# Minibinder variants against 3-deoxy-D-manno-octulosonate 8-phosphate phosphatase

The target is 3-deoxy-D-manno-octulosonate 8-phosphate phosphatase from Bacteroidota.

Target sequence: MAISYKELLHEITTFFFDVDGVLTDGRMLISESGELLRTMNAKDGYAIKTALQQGFNVCIITGGRNNGVKSRLEGLGVKDVFLDAHDKMKYLHQYAAAHDLKPEQMLYMGDDMPDVEAIEFVGLGTCPQDAIAEVKAVSDYISHKHGGDGCVRDVIEQVLKVQGKWHVAGGKNIQSS

Starting binder sequence: MYSKETEEFIKKLKKALSGMKSEKELFRIFKRFAEKAESPEQRVYVGLESNKIRKRLDRLNPKEKEEYLKEVKEAARQ

Predicted structure:
Amino acid sequence: MAISYKELLHEITTFFFDVDGVLTDGRMLISESGELLRTMNAKDGYAIKTALQQGFNVCIITGGRNNGVKSRLEGLGVKDVFLDAHDKMKYLHQYAAAHDLKPEQMLYMGDDMPDVEAIEFVGLGTCPQDAIAEVKAVSDYISHKHGGDGCVRDVIEQVLKVQGKWHVAGGKNIQSS
Amino acid sequence: MYSKETEEFIKKLKKALSGMKSEKELFRIFKRFAEKAESPEQRVYVGLESNKIRKRLDRLNPKEKEEYLKEVKEAARQ
């Protein structure tokens, strides 16, 4: 199919994100006690909060187990944070069934081998600029932003602008054309 | 883990796919099962599977399509 990814933006209602390499740059600070610390981008946080306020669903599926990351996301309003989720497709299927989603309603962003299948199954499969080659090959859209450096905001902002649901200073919505 | 009803639905879909003879018949089968689906689990399974196959076929040349369709048929037998 040769449809532009921009045409797929109109039907999206639900965002699926990996954490490492997507919401983060994939680097971890490893403490002497074995803690695996991450850095997250405040601009992605604004975008996630805005999407939730506009009635979109946001679902996080990560193989990681960091409760601090979960707490941060819950603080933004994300209800569906699945930690220790090594079988991405299992959680994708379960969430989609619980919300009766069609593929065209689903946007997934991932960066590494565990994400390849999920990217293929959803209507709009996406990745950051620094995703591995195998992920890029199956993605419908490759963000110009790197993992942890605004790629999540990039796709959220585009979807919301196309649907006329993105906010500007003063609370007014704008629509991307 | 799917419900018993969904597992039976999937079995019937796989049986139909294992006997398909063309790309047209493959998507006719998916459309028929989408219409028969009685639960969100069944609808999601059909929707996601058919979407993945469509996206893969859209990236393939005719020879690769023939090979991929054989793989789909063989996987349905398992």

All structures and effects on binding described here are computed estimates, presumably reasonable, and none has been measured.

## The face of binder helix 3

The first variant carries E41K in helix 3 of the binder, where Glu41 only grazes target Ala97. With this mutation, predicted affinity for the target falls sharply. No reliable bound arrangement emerges, and the starting design is retained. So slight a contact does not explain the loss, although the charge reversal may disturb the local electrostatics.

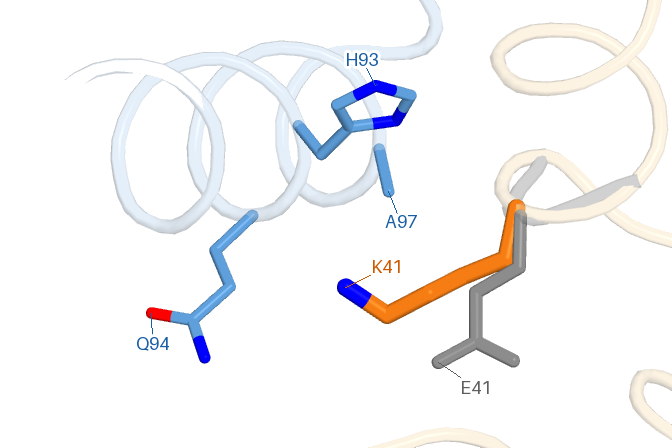
E41K near target His93, Gln94 and Ala97, with the variant laid onto the earlier design's pose; in all close-ups the old side chain is gray, the new one orange and target residues blue. Dashes in these pictures mark polar contacts in a single prediction; a bond that most other predictions lack is treated as absent in the text.

K52R changes a binder lysine that rests against target Glu120 and Phe121. Assessed with this mutation, the binder is predicted to outperform the starting design. Arg52 keeps the same partners, so no new contact accounts for the gain. Its flat guanidinium group may fit better beside an aromatic ring while keeping a positive charge near the glutamate. K52R is carried forward.

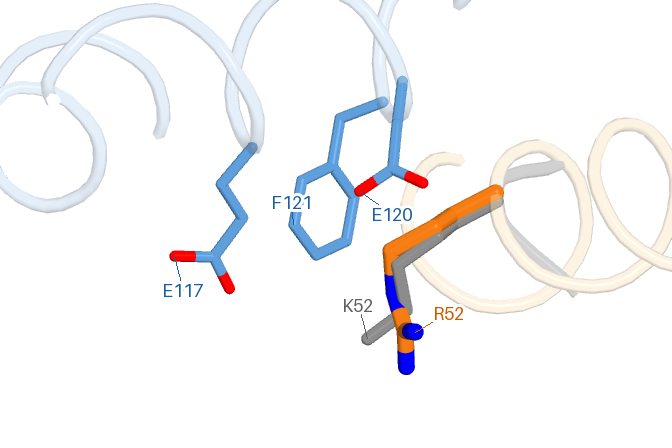
K52R with target Glu117, Glu120 and Phe121.

G47E adds a side chain where binder Gly47 has only marginal contact with target Pro103. In its presence, predicted binding appears diminished. Glu47 does pack against Pro103, but binder Lys55 loses its hydrogen bond to the backbone of target Glu120. The added bulk may shift the helix enough to cost a more useful interaction farther along. Gly47 stays.

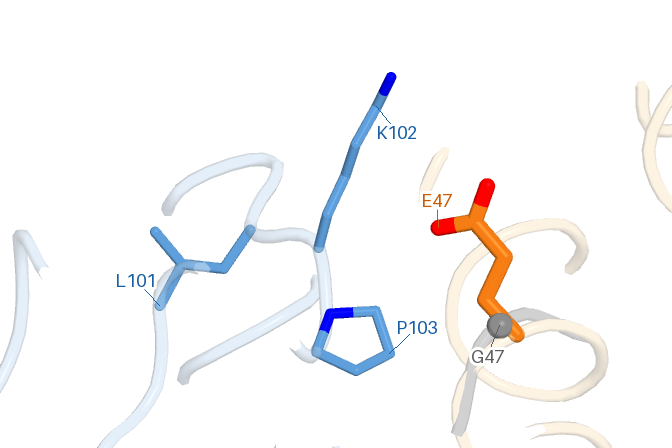
G47E with target Leu101, Lys102 and Pro103.

L48W replaces the binder leucine that sits among target His93, Pro103, Met106 and Phe121. After this mutation, the binder is expected to show a large loss in affinity relative to the best design so far. The variant cannot be placed on the target with confidence and is dropped. This largely hydrophobic pocket probably requires a close match in size and shape, which the broad indole ring does not offer.

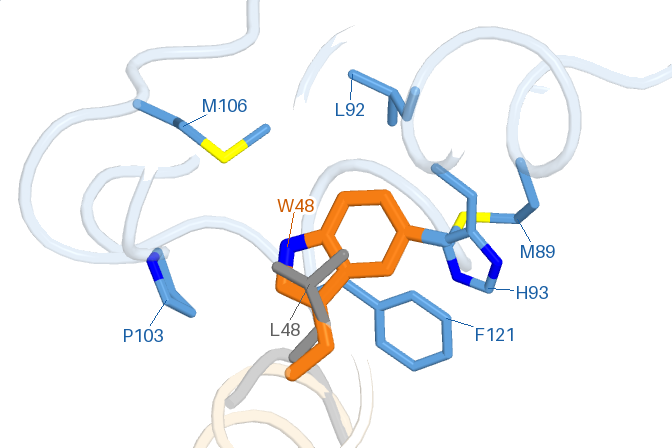
L48W with target Met89, Leu92, His93, Pro103, Met106 and Phe121.

The next variant combines E41S, L48I, E49D and R56L. Beforehand, binder Glu41 brushes target Ala97, Leu48 occupies its pocket, Glu49 lies against target Phe121, and Arg56 forms a salt bridge with target Glu120. Following these mutations, the binder is predicted to bind far more weakly. No dependable complex is obtained, and none of them is kept. A poor fit of the β-branched isoleucine or the missing salt bridge could contribute, but the effects cannot be separated.

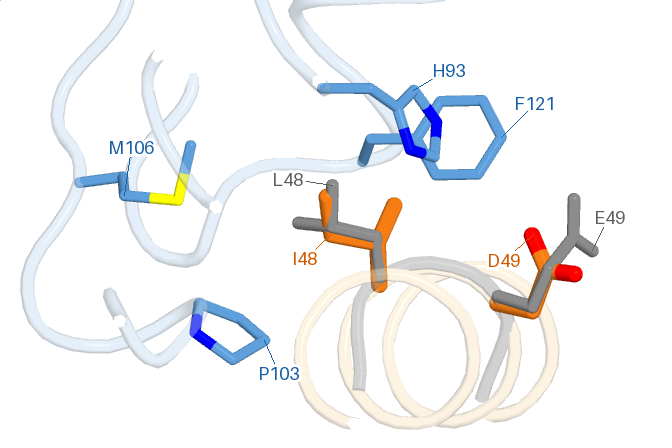
L48I and E49D near target His93, Pro103, Met106 and Phe121, with the variant laid onto the earlier design's pose.

## The binder's N-terminal loop and the adjoining helix contacts

M1F alters the first residue of the binder, a loop methionine that lightly touches target Gln94. With this mutation, the modelled complex stays about as strong as before. Phe1 packs against target Lys90, presumably using the aliphatic part of the lysine. A contact at a chain end, which is often mobile, may be worth little alone. The K52R variant remains the best design so far.

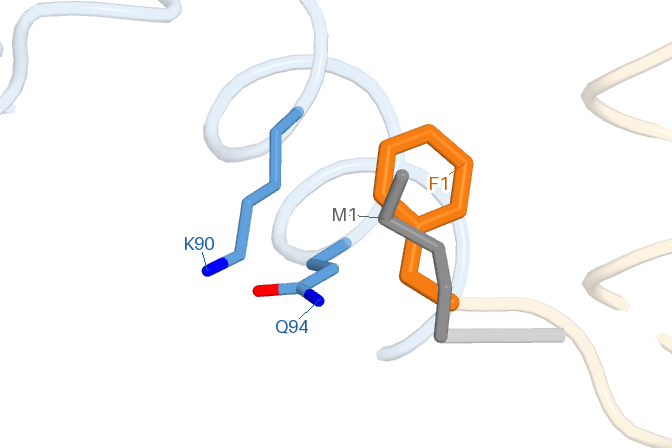
M1F with target Lys90 and Gln94.

P40L, E41I, V44M and R56H are introduced together. Binder Pro40 lies against target Ala97 and Asp100, Glu41 skims Ala97, Val44 covers target Ala96 and Ala97, and Arg56 pairs with target Glu120. With the binder so modified, its predicted affinity falls steeply. Its position on the target becomes uncertain, and the set is discarded. The small alanines probably let the helices approach closely, leaving little room for leucine or methionine, though no single mutation can be blamed.

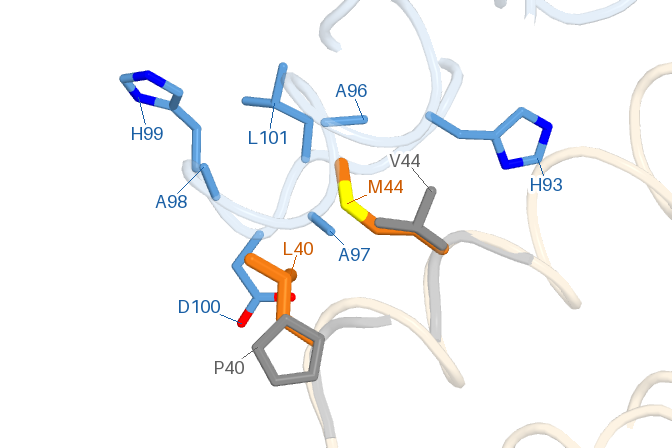
V44M and P40L near target His93, Ala96, Ala97 and Asp100, with the variant laid onto the earlier design's pose.

Another variant carries V44E, R52K, D58Y and R59S. In the best design so far, binder Val44 contacts the same two alanines, Arg52 lies on target Glu120 and Phe121, and Asp58 just reaches target Met1. Binder Arg59 packs against target Val138 and hydrogen-bonds to its backbone. On assessment, the variant is predicted to underperform that design by a wide margin. It yields no credible bound structure and is set aside. Plausible costs include a carboxylate against nonpolar alanines, the reversal of K52R, and a serine too short to stand in for Arg59.

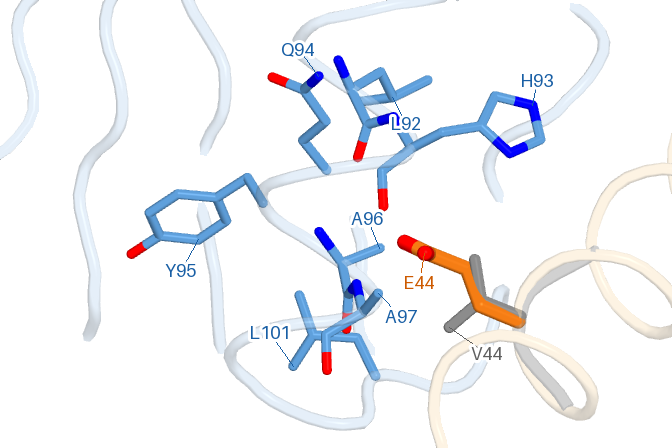
V44E near target His93, Ala96, Ala97 and Leu101, with the variant laid onto the earlier design's pose.

Y2F removes the hydroxyl from binder Tyr2, a loop residue that hydrogen-bonds to target His93. In the presence of this mutation, predicted binding appears enhanced. Phe2 packs against His93 instead. This suggests that ring packing suits the histidine better than the hydrogen bond, which may gain little in competition with water. Y2F joins K52R in the best design so far.

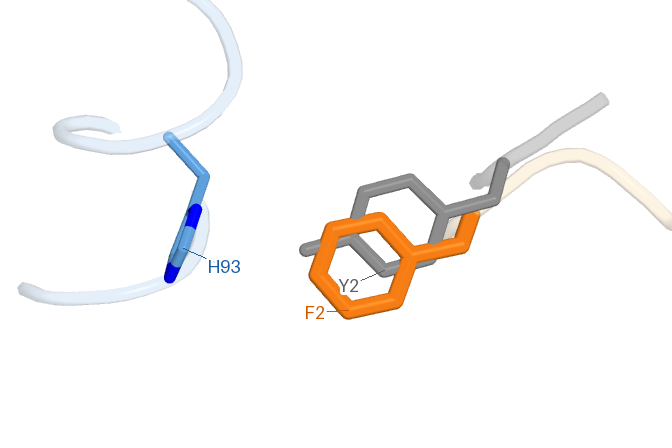
Y2F with target His93.

F2I, P40L, E41Q and N51R form the next set. Binder Phe2 rests on target His93, Pro40 on target Ala97 and Asp100, and Glu41 is at the fringe of Ala97. Binder Asn51 packs against target Pro103 and hydrogen-bonds to the backbone of target Phe121 and Val122. After these mutations, a large loss in affinity is expected. No trustworthy binding mode is found, and the set is not retained. Arginine is probably too long to reproduce the hydrogen bonds of Asn51, but the other changes could matter as much.

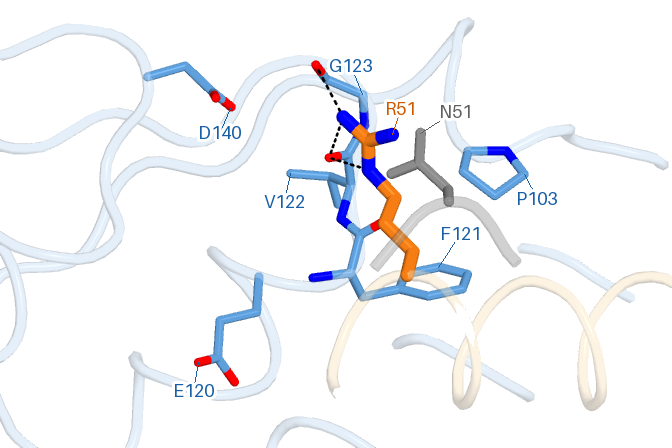
N51R near target Pro103, Phe121, Val122 and Asp140, with the variant laid onto the earlier design's pose.

## The two ends of the helix 3 contact surface

R59Q changes binder Arg59, which in the best design so far makes only glancing contact with target Ala137 and Val138. Following this mutation, the binder is predicted to bind much more weakly. The complex is no longer modelled with confidence, so Arg59 stays. Those light contacts do not explain the effect. Like the earlier serine, glutamine is shorter and neutral, so positive charge reaching toward the acidic target residues Glu120 and Asp140 may be what matters.

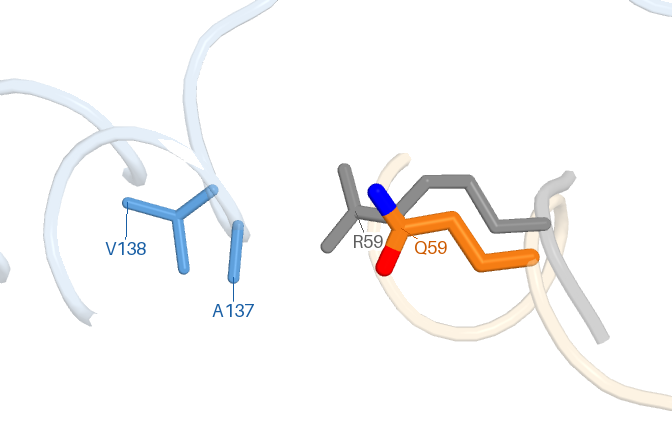
R59Q with target Ala137 and Val138.

At the opposite end, P40W replaces the binder proline that meets target Ala97 and Asp100. Owing to this mutation, the complex is predicted to weaken greatly. No well-defined placement results, and the mutation is dropped. A compact proline probably both suits the start of the helix and fits the narrow gap, an interpretation consistent with both variants containing P40L.

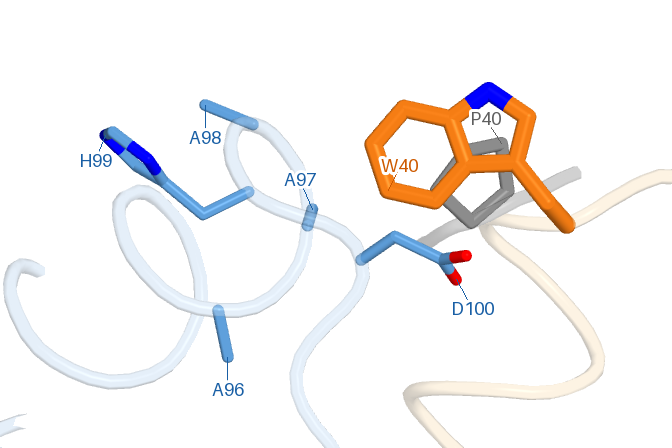
P40W with target Ala96, Ala97, Ala98, His99 and Asp100.

P40Y, R43L, E49W and R52M are then combined. Alongside the contacts of Pro40, binder Arg43 forms a salt bridge with target Asp100, Glu49 leans on target Phe121, and Arg52 lies across Glu120 and Phe121. Through these mutations, predicted affinity drops severely. The variant has no convincing position on the target and is not pursued. It again enlarges residue 40 and also removes positive charges facing target carboxylates, any of which might be responsible.

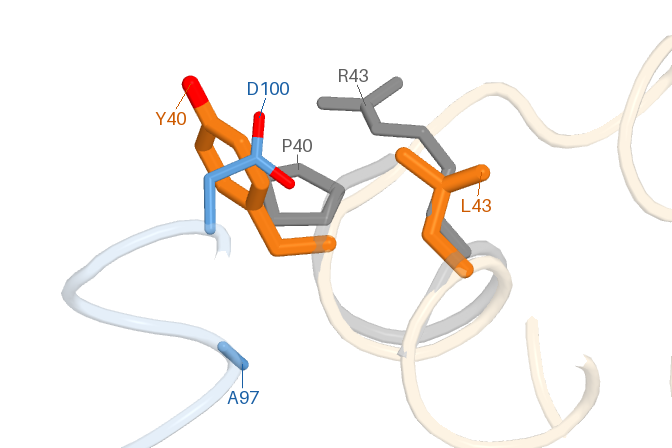
P40Y and R43L near target Ala97 and Asp100, with the variant laid onto the earlier design's pose.

## The interface rim and the region around target Glu120

M1F, E49S, R56K and D58A make up the next variant. Binder Met1 has faint contacts with target Lys90 and Gln94, and Glu49 packs against target Phe121. Binder Arg56 now scarcely reaches target Glu120, and Asp58 has no persistent partner. Assessed with these mutations, the binder is predicted to outperform the best design so far, and all are carried forward.

Phe1 packs against target Lys90 and His93, Ser49 only grazes Phe121, and neither Lys56 nor Ala58 holds a lasting target contact. Elsewhere, binder Arg52 gains a salt bridge with Glu120 and Arg59 a hydrogen bond to the backbone of target Ala137, while Leu48 loses contact with His93. Removing acidic residues may help the binder settle on an acidic surface, and alanine favors helix formation. No mutation can be credited individually, particularly as M1F alone made little difference earlier.

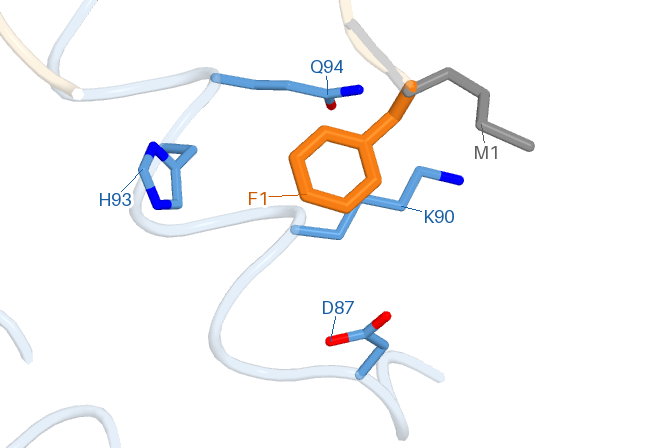
M1F with target Asp87, Lys90, His93 and Gln94.

K55E reverses the charge of binder Lys55. This lysine hydrogen-bonds to the backbone of target Ile119, Glu120 and Val122, packs against Glu120 and Asp140, and forms a salt bridge with Asp140. In the presence of the mutation, predicted binding appears greatly diminished. No reliable complex is modelled, and Lys55 is retained. Glutamate cannot donate hydrogen bonds to backbone carbonyls and would likely be repelled by the neighboring carboxylates.

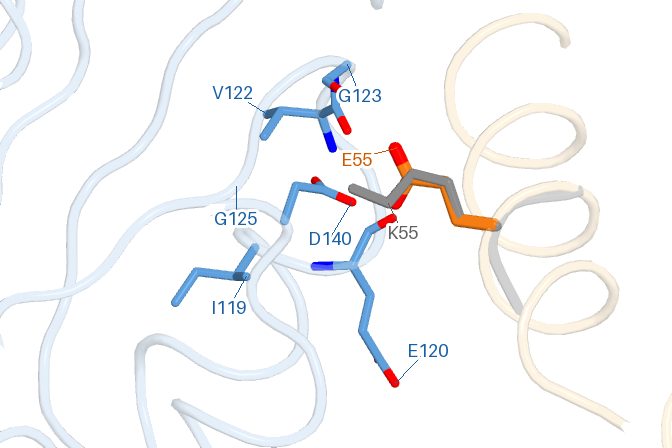
K55E near target Ile119, Glu120, Val122 and Asp140, with the variant laid onto the earlier design's pose.

S49E restores the original glutamate in place of binder Ser49, which lightly touches target Phe121. After this mutation, the binder is expected to show about the same affinity as the best design so far. Glu49 likewise only skims Phe121, and the salt bridge between binder Arg52 and target Glu120 disappears. Neither that bridge nor the serine therefore seems decisive for the earlier gain. The design keeps Ser49.

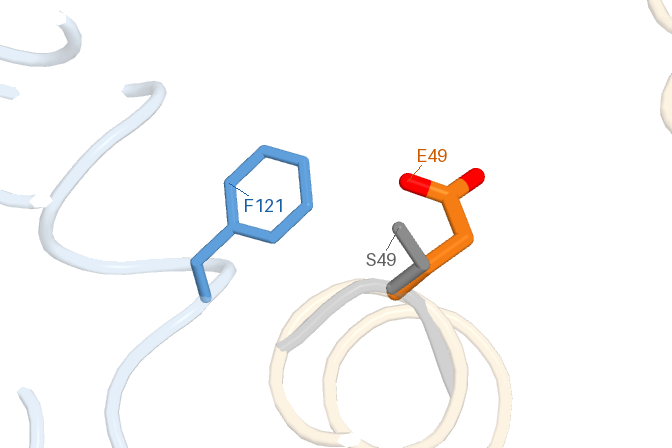
S49E with target Phe121.

## What the predictions favor

The best design overall carries M1F, Y2F, E49S, K52R, R56K and D58A. It is predicted to bind far better than the starting design, and its interface is modelled with confidence.

Final binder sequence: FFSKETEEFIKKLKKALSGMKSEKELFRIFKRFAEKAESPEQRVYVGLSSNRIRKKLARLNPKEKEEYLKEVKEAARQ

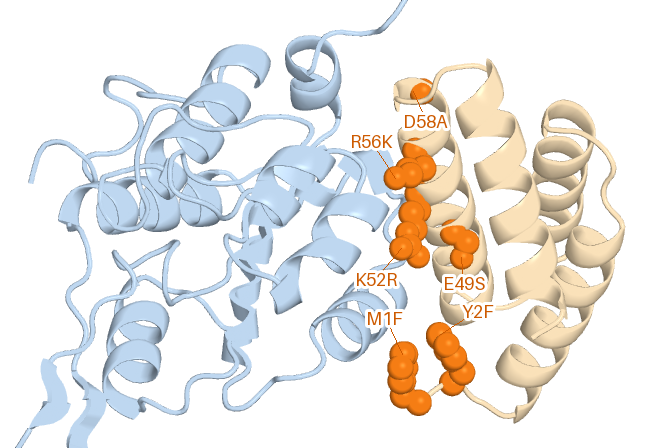
The whole final complex, with the target in pale blue, the binder in pale orange and the side chains that differ from the start as orange spheres.

The predictions favor a binder helix with closely fitted side chains at its center. Binder Leu48 fills the pocket formed by target Pro103, Met106 and Phe121, while Asn51 hydrogen-bonds to the backbone of Phe121 and Val122. Compact residues appear to suit binder positions 40, 44 and 47, although the evidence for Val44 and Asn51 comes only from contacts and combined mutations. Around target His93, aromatic packing is favored, with phenylalanine preferred to tyrosine at binder position 2 and with binder Phe1 and Tyr45 alongside.

The target's acidic residues and backbone carbonyls call for long, positively charged side chains. In the final model, binder Arg43 pairs with target Asp100 and Arg52 with target Glu120. Binder Lys55 and Arg59 both pair with target Asp140 and hydrogen-bond to the nearby target backbone. Binder position 49 accepts serine or glutamate.

The predictions argue against tryptophan at binder positions 40 and 48, glutamate at 47, and loss of the positive charge at 55 or 59. They also favor leaving Glu41 in place, since every variant that replaces it is predicted to bind far more weakly, even though its contact with the target is slight.